The target is a single-strand DNA-binding protein from Dermacoccaceae.

Target sequence: MTTTPPPDTLVHCNEVHLIGVVRAEPEVRTLPSGDEIVALRVAVERAAADRRSARSPRSDLFDVTCFSAATRRTGRSLADGDLVELRGAMRRNVRRGPGGVTSRMDLEARTLSRRSPRRSAG

Starting minibinder: DEEEREEIRRKLRSLRRWAKRLGREAAKNPEERRKFEELEREIERAEKNGPSKEDYLRLLKKFIELLGASESWSAEEYMLALYELQRFLEENQ

In silico complex, binder last:
């Protein structure tokens, strides 16, 4: 039997799956509520089939945000060069300002796992 | 209620530091910096004068308005401020 997580009543789907390498140290932000946010950058190599030409970028760099306790805990333990696997959701965040409306796409981690060996604790 | 008042003071101090950082480090023009400095002073006064949940909510909304009006900031700062507002409203409903 499959060990799938409980269904989310999936009439619609918003799921991203990435396996890649952490770039730079994770950034921890603490909000006035006391909530922590952990921000990561994850580089993912493009498969040859996804390249349009020999000049196409070889990898993409994704900004990933961790809001949950579990993903924050894992995110804080990561360092530049760690291999990670994540599943998450794309979020479109819209800002209204004096020059009009802008938006950006953010990747929110639902799950995050280290796939590289842990470093010596010391 | 004294515990609640101290919790509100802690939130106000955190918000004041956030506004200070943005005004000092990232504001692109003197008027924008001045608006953040004015907000910072208003927050400090509230910290000292027995702040309420209504004080925090009002000041957080002013902070969000300044972020929305500013060309200095990425959508990330604005997103995090909206997230903070949502968390506060959830905790206080």
């Amino acid at each position: 039997m499959t060990t799938t997580p409980p269904p989310d009543t999936l009439v619609h789907c918003n799921e991203v799956h990435l396996i890649g390498v952490v770039r730079a140290e994770p950034e921890v932000r603490t909000l006035p509520s006391g909530d922590e946010i952990v921000a990561l950058r994850v580089a993912v190599e493009r498969a040859a089939a996804d390249r349009r030409s020999a000049r196409s970028p070889r990898s993409d760099l994704f900004d990933v945000t961790c809001f949950s306790a579990a993903t924050r805990r894992t995110g804080r333990s990561l360092a530049d060069g760690d291999l990670v696997e994540l599943r998450g959701a794309m979020r479109r965040n819209v800002r209204r300002g004096p020059g009009g409306v802008t938006s950006r796409m953010d990747l929110e981690a639902r799950t995050l796992s280290r796939r590289s060996p842990r470093r010596s604790a010391g | 209620d004294e515990e609640e008042r101290e919790e509100i003071r802690r939130k106000l101090r955190s918000l004041r530091r956030w506004a200070k950082r943005l005004g000092r480090e990232a504001a692109k023009n003197p008027e924008e910096r001045r608006k953040f400095e004015e907000l910072e002073r208003e927050i400090e006064r509230a910290e000292k004068n027995g702040p309420s949940k209504e004080d925090y909510l009002r000041l957080l909304k002013k902070f969000i308005e300044l972020l929305g009006a500013s060309e200095s900031w990425s959508a990330e700062e604005y997103m995090l401020a909206l997230y903070e507002l949502q968390r506060f409203l959830e905790e206080n409903q």

Every structure and outcome here is a computed prediction, and none is a measurement.

What happens if the binder takes E76M and E84M together? On its fourth helix, E76 grazes the target's R29 and R104, while E84 rests against target P32 and hydrogen-bonds to S33. Predicted binding is far weaker than for the starting design, and the binder cannot be placed reliably. Methionine cannot reproduce a carboxylate's hydrogen bonds, making position 84 a likely culprit, though the pairing leaves that open.

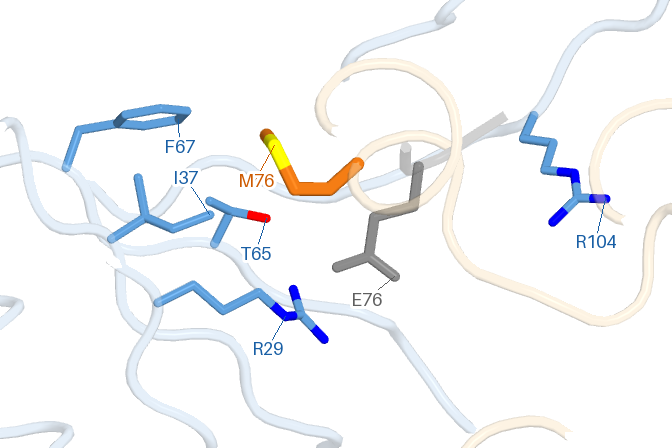
E76M near target R29 and R104, with the old side chain gray, the new one orange and target residues blue. Throughout, dashed lines are the polar contacts of just the one model drawn; only those that persist from model to model count as bonds in the text.

How does the binder respond to S14Y with E77D? S14, on its first helix, lies against target P32, and E77 forms a salt bridge with target R29. The variant comes out far behind in the prediction. With no dependable complex to inspect, we can only suspect that tyrosine crowds the proline or that the shorter aspartate reaches the arginine poorly.

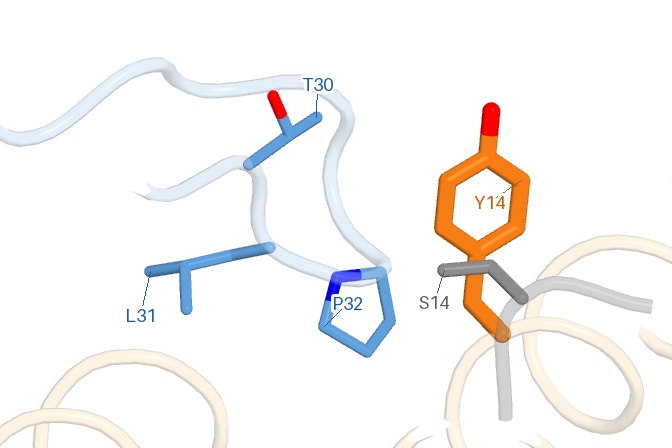
S14Y beside target T30, L31 and P32.

What about G68Y with Y83L? G68, on the binder's third helix, brushes target R95, R96 and G97. Y83 presses against target L31, D35 and F67 and hydrogen-bonds to D35. Predicted affinity falls sharply, and no convincing arrangement emerges. Either the added bulk at 68 or the lost ring and hydroxyl at 83 could be responsible.

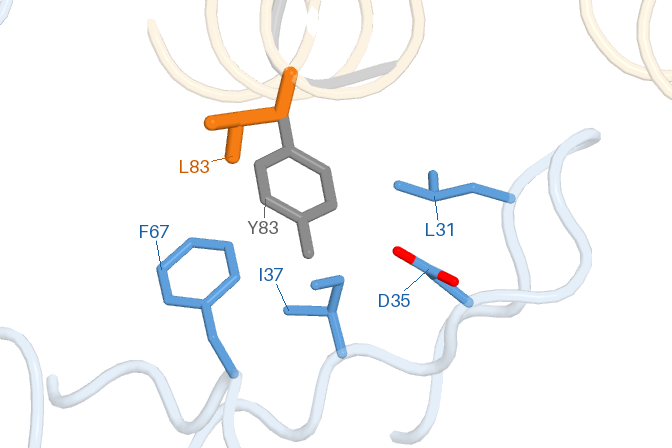
Y83L laid onto the earlier pose, among target L31, D35, I37 and F67.

And Y83L alone, replacing that same tyrosine beside target L31, D35 and F67? It underperforms the starting design in silico, though less severely than the pair. Its placement is again uncertain. In this background, the tyrosine apparently supplies packing or hydrogen bonding that leucine cannot replace.

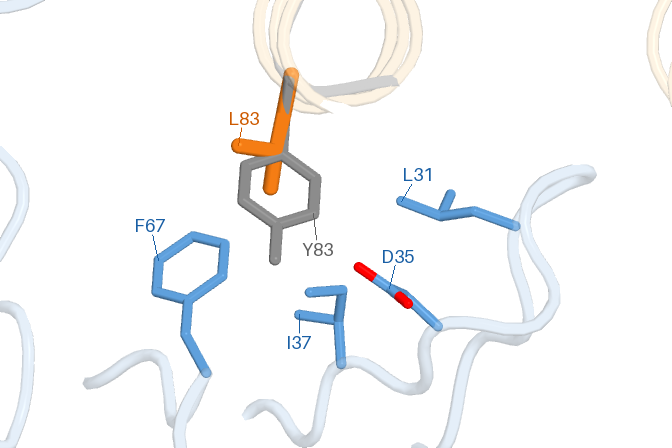
Y83L alone, overlaid on the earlier pose with target L31, D35, I37 and F67.

What would you expect from L67I and E76L? The binder's L67 hydrogen-bonds through its backbone to target R95, and E76 skims target R29 and R104. Predicted binding is about the same, so the starting design remains the running best. L76 now leans on target R29, while I67 only grazes R95. Binder W18 gains a hydrogen bond to the backbone of target L31, and E84 loses its bond to the backbone of S33. These gains and losses may cancel.

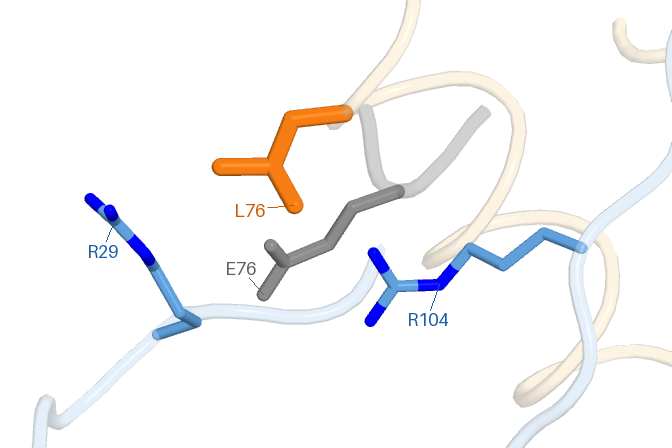
E76L next to target R29 and R104.

Where does Y56T take us? This tyrosine on the binder's third helix makes only glancing contact with target P32. The mutation is predicted to destabilize the complex, and no reliable pose results. So faint a contact does not explain the loss; perhaps the ring supports the binder's own fold.

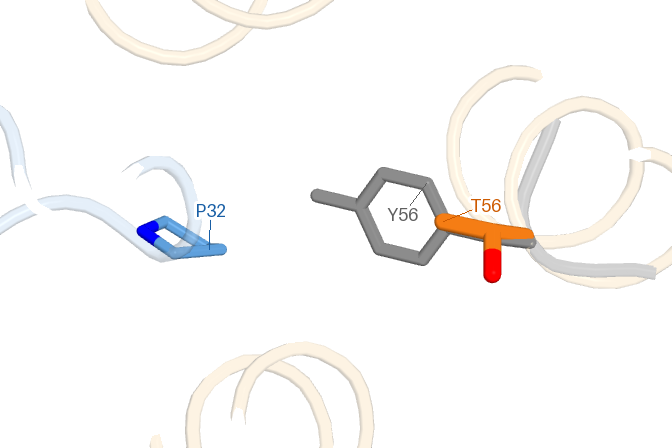
Y56T superimposed on the earlier pose near target P32.

What does Q86R do, at a position on the binder's fourth helix with no consistent target contact? Predicted affinity rises, and the variant becomes the running best. R86 forms a salt bridge with target E108, hydrogen-bonds to N93 and lies along R91 despite their shared charge. The long, positive side chain probably reaches partners that glutamine could not. That seems to outweigh contacts lost elsewhere, such as binder L80's with target I37.

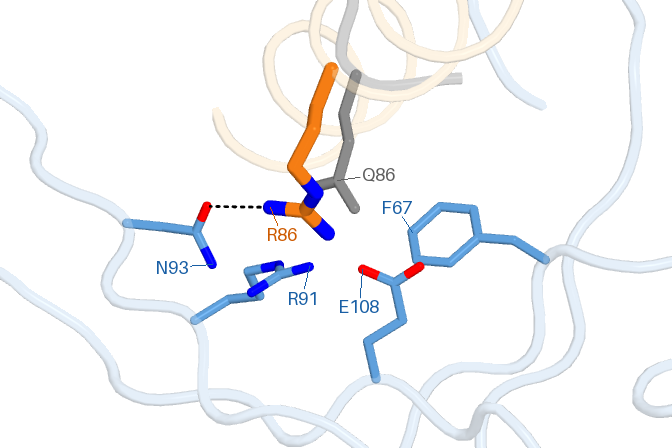
Q86R with target F67, R91, N93 and E108, the old binder laid onto the new pose.

With R86 retained, what comes of reversing a charge through E76R? In the running best, E76 sits against target R29 and forms a salt bridge with it. Predicted affinity holds roughly level, and the glutamate stays. R76 puts a positive charge near that target arginine at little apparent cost, suggesting that the bridge contributes little. Exposed charge pairs are often screened by water.

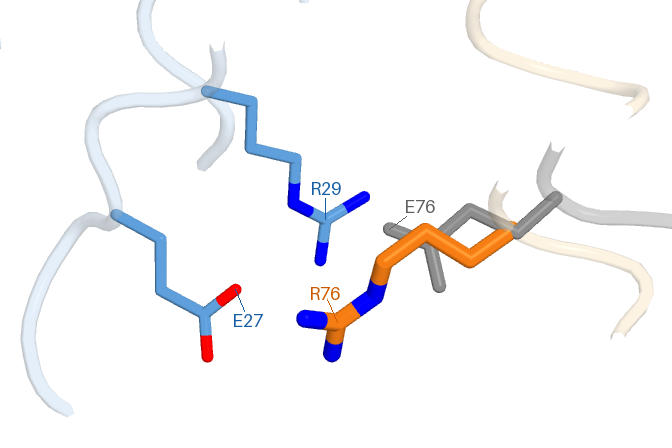
E76R near target E27 and R29.

How do G68D and E84L fare together? Binder G68 lightly touches target R96, G97 and P98. E84 nestles against target P32 and S33, hydrogen-bonding to the serine, but also lies near the negative D35. Predicted binding is much weaker, with no trustworthy pose. Both variants with a nonpolar residue at 84 have now lost heavily, which suggests that the hydrogen bonding matters more than the repulsion, although each carries another mutation.

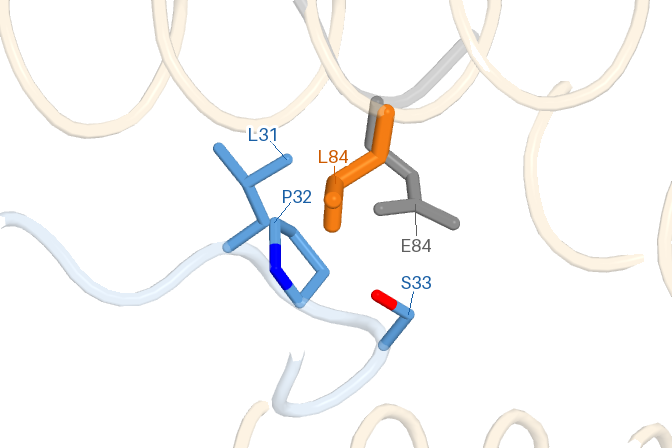
E84L placed on the earlier pose beside target L31, P32 and S33.

What follows from A69Q and L80I? The binder's A69 just reaches target P98, and L80, on the fourth helix, rests on target L31. The pair comes out behind in the prediction. Q69 makes no lasting contact, while I80 meets target L31, I37 and F67. The binder shifts, however, losing K11's salt bridge to target D35 and S14's hydrogen bond to the backbone of target P32. Extra local packing may be a poor trade for disturbing the first helix's contacts.

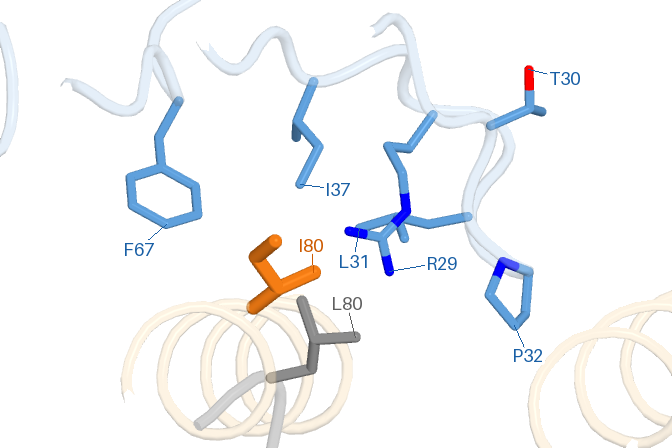
L80I amid target residues including L31, I37 and F67.

Suppose the fourth helix takes Y78H and M79E: what then? Binder Y78 lies against target R95, and M79 against target N93 and R104. The pair is predicted to stabilize the complex, and both mutations join R86 in the running best. H78 keeps the contact with target R95 and adds a hydrogen bond, while E79 forms salt bridges with target R29 and R104. Both plausibly suit this arginine-rich surface, and neither can take sole credit.

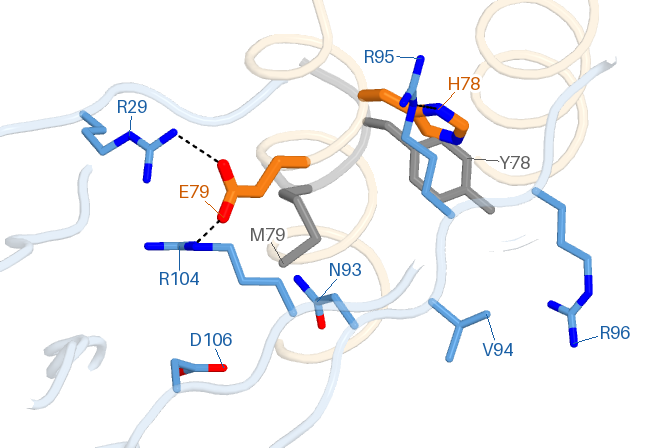
Y78H and M79E facing target R29, N93, R95 and R104.

What if those positions change again, to H78Q and E79R? H78 touches and hydrogen-bonds to target R95, and E79 pairs with target R29 and R104. Predicted affinity falls steeply. Q78 preserves the histidine's interactions, whereas R79 sets a positive charge beside both of the glutamate's former partners. Exchanging attraction for repulsion at 79 is the likelier cause.

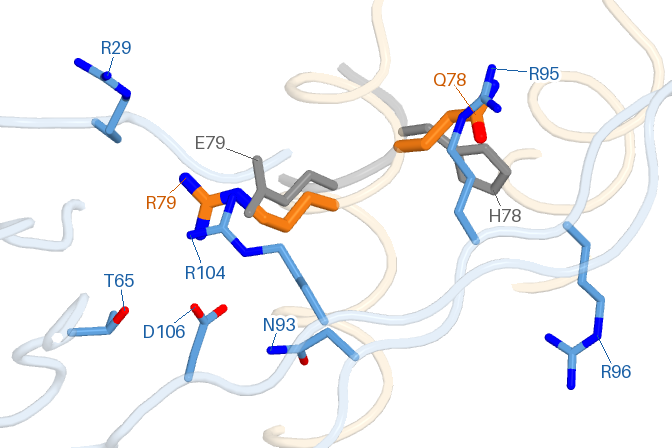
H78Q and E79R with target R29, R95, R104 and D106.

How do F63M and E71R affect the complex? F63, on the binder's third helix, meets target P32, and E71, in the following loop, meets target P98. This variant underperforms the running best by a wide margin in silico, and its position on the target is unresolved. Aromatic rings often stack well on proline, and another arginine may be unwelcome near a positive surface, but the two effects cannot be separated.

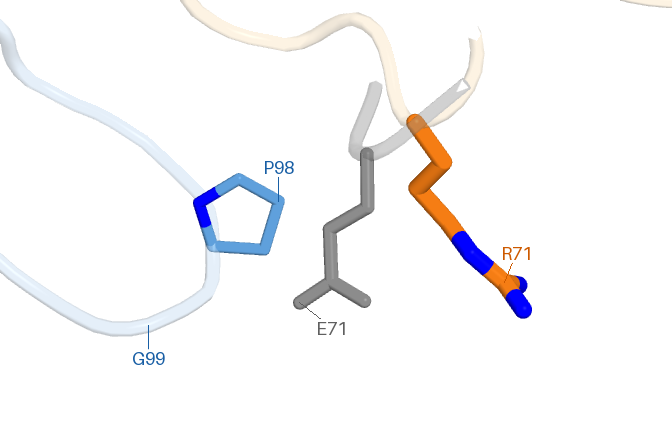
E71R mapped onto the earlier pose near target P98 and G99.

What is the effect of E71G combined with E79M, which restores the original methionine? Binder E71 leans on target P98, and E79 holds its salt bridges to target R29 and R104. Predicted binding is weaker. G71 scarcely reaches the proline, M79 finds no regular partner, and binder L82 and Y83 lose contact with target N93. The missing salt bridges probably contribute, as may a more flexible loop.

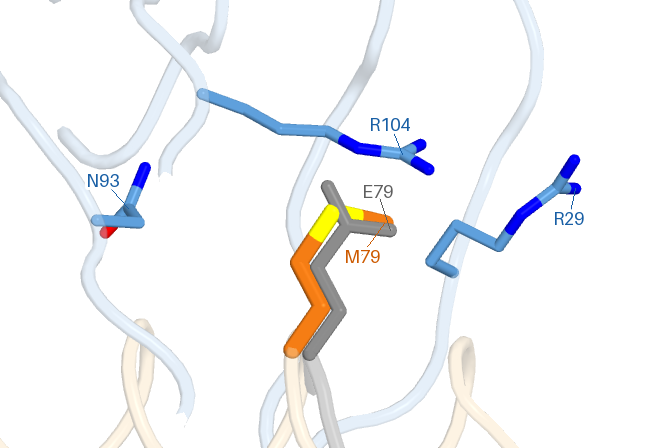
E79M beside target R29, N93 and R104.

Which way do E76Q and R87I move the prediction? Binder E76 forms a salt bridge with target R29. Farther along the fourth helix, R87 does so with target D35 and also touches F67. The pair is predicted to destabilize the complex greatly. Both bridges disappear, though I87 keeps the contact with target F67, and binder R86 loses a bridge to target D106. Since position 76 has tolerated leucine and arginine, suspicion falls mainly on R87I.

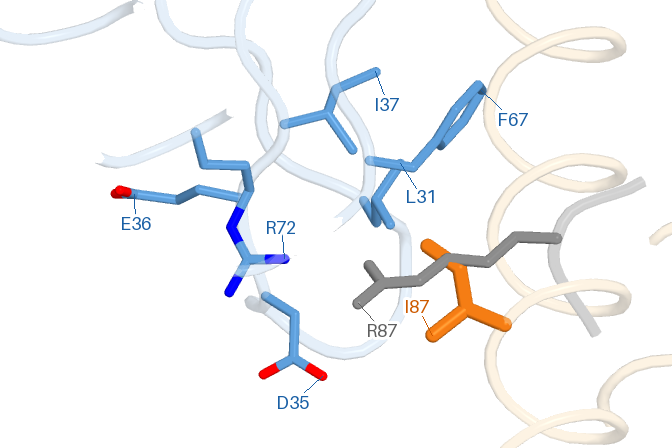
R87I near target D35, F67 and R72.

What does a longer side chain do in A69M, where the binder's alanine only skims target P98? Predicted binding is essentially unchanged, and the mutation is not kept. Methionine touches the proline just as lightly, so its extra length seems to find nothing useful to cover.

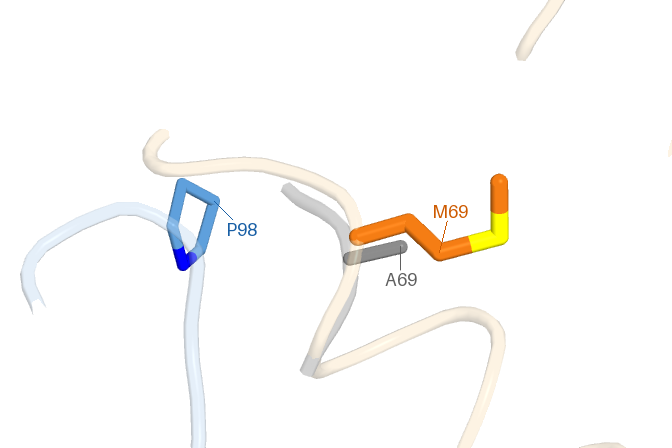
A69M next to target P98.

How does E79W work out alongside Y83L? Binder E79 pairs with target R29 and R104, and Y83 now lies against target I37, T65, F67 and N93. The variant comes out ahead in the prediction and becomes the running best. W79 spreads across target N93, V94, R95, S103 and R104, while L83 only brushes target L31, I37, F67 and N93. The broad indole ring may gain more by covering these strands than the salt bridges provided. Y83L lost when tried alone, which points toward tryptophan, but the background has changed and the gain belongs to the pair.

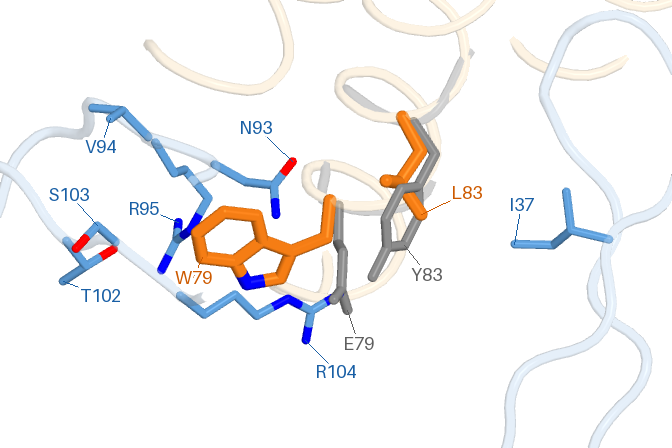
E79W and Y83L with target I37, N93, V94, R95, S103 and R104.

What happens when E84D shortens a side chain but keeps its charge? Binder E84 contacts target L31, P32 and S33, hydrogen-bonding to the serine's backbone and side chain. The variant runs about level in silico, so E84 stays. Aspartate reproduces these interactions, and binder Y56 gains a hydrogen bond to the backbone of target S33. The carboxylate seems to matter more than its exact reach.

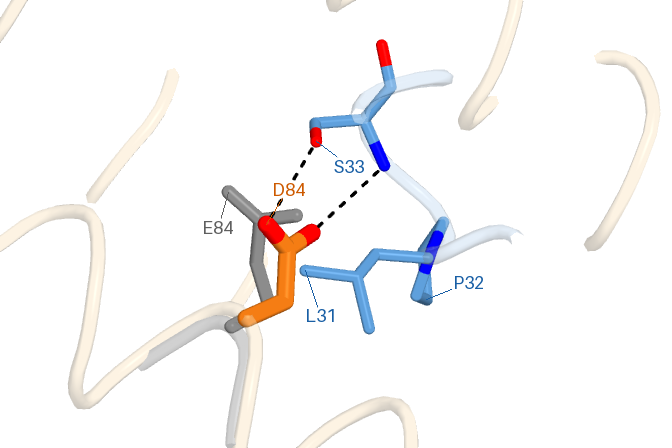
E84D against target L31, P32 and S33.

The best design overall carries Y78H, M79W, Y83L and Q86R. Its predicted binding is far stronger than the starting design's, and its interface is modelled with confidence.

Final sequence: DEEEREEIRRKLRSLRRWAKRLGREAAKNPEERRKFEELEREIERAEKNGPSKEDYLRLLKKFIELLGASESWSAEEHWLALLELRRFLEENQ

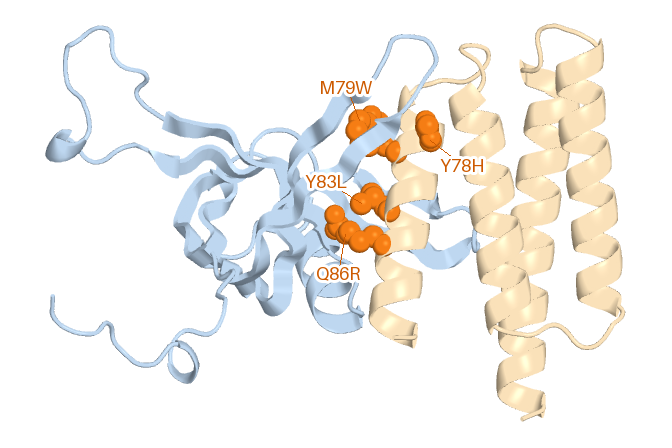
The whole final complex, with the target pale blue, the binder pale orange and side chains that differ from the start as orange spheres.

So what does this target want from a binder? The predictions favor a helix laid along its strands, with side chains matched to each patch. At binder position 79, they favor tryptophan over the target surface around N93, R95 and R104, at least when paired with L83. Glutamate appears to be a workable alternative, and neighboring H78 rests on target R95. Arginine at binder 86, the only gain traced to a single mutation, reaches target N93, D106 and E108, while binder R87 pairs with target D35. Either acidic residue at 84 can hydrogen-bond to target S33. Around that same loop, the binder's aromatic W18 and F63 meet target P32, its small S14 hydrogen-bonds to the target backbone, and its K11 pairs with target D35.

The predictions disfavor threonine at binder 56, and leucine at 83 in the starting background. On the less certain evidence of paired mutations, they also argue against a positive charge at 79, nonpolar residues at 84 or 87, and changes at 14 or 63 beside target P32. Binder positions 69 and 76 appear more tolerant, but show no predicted gain.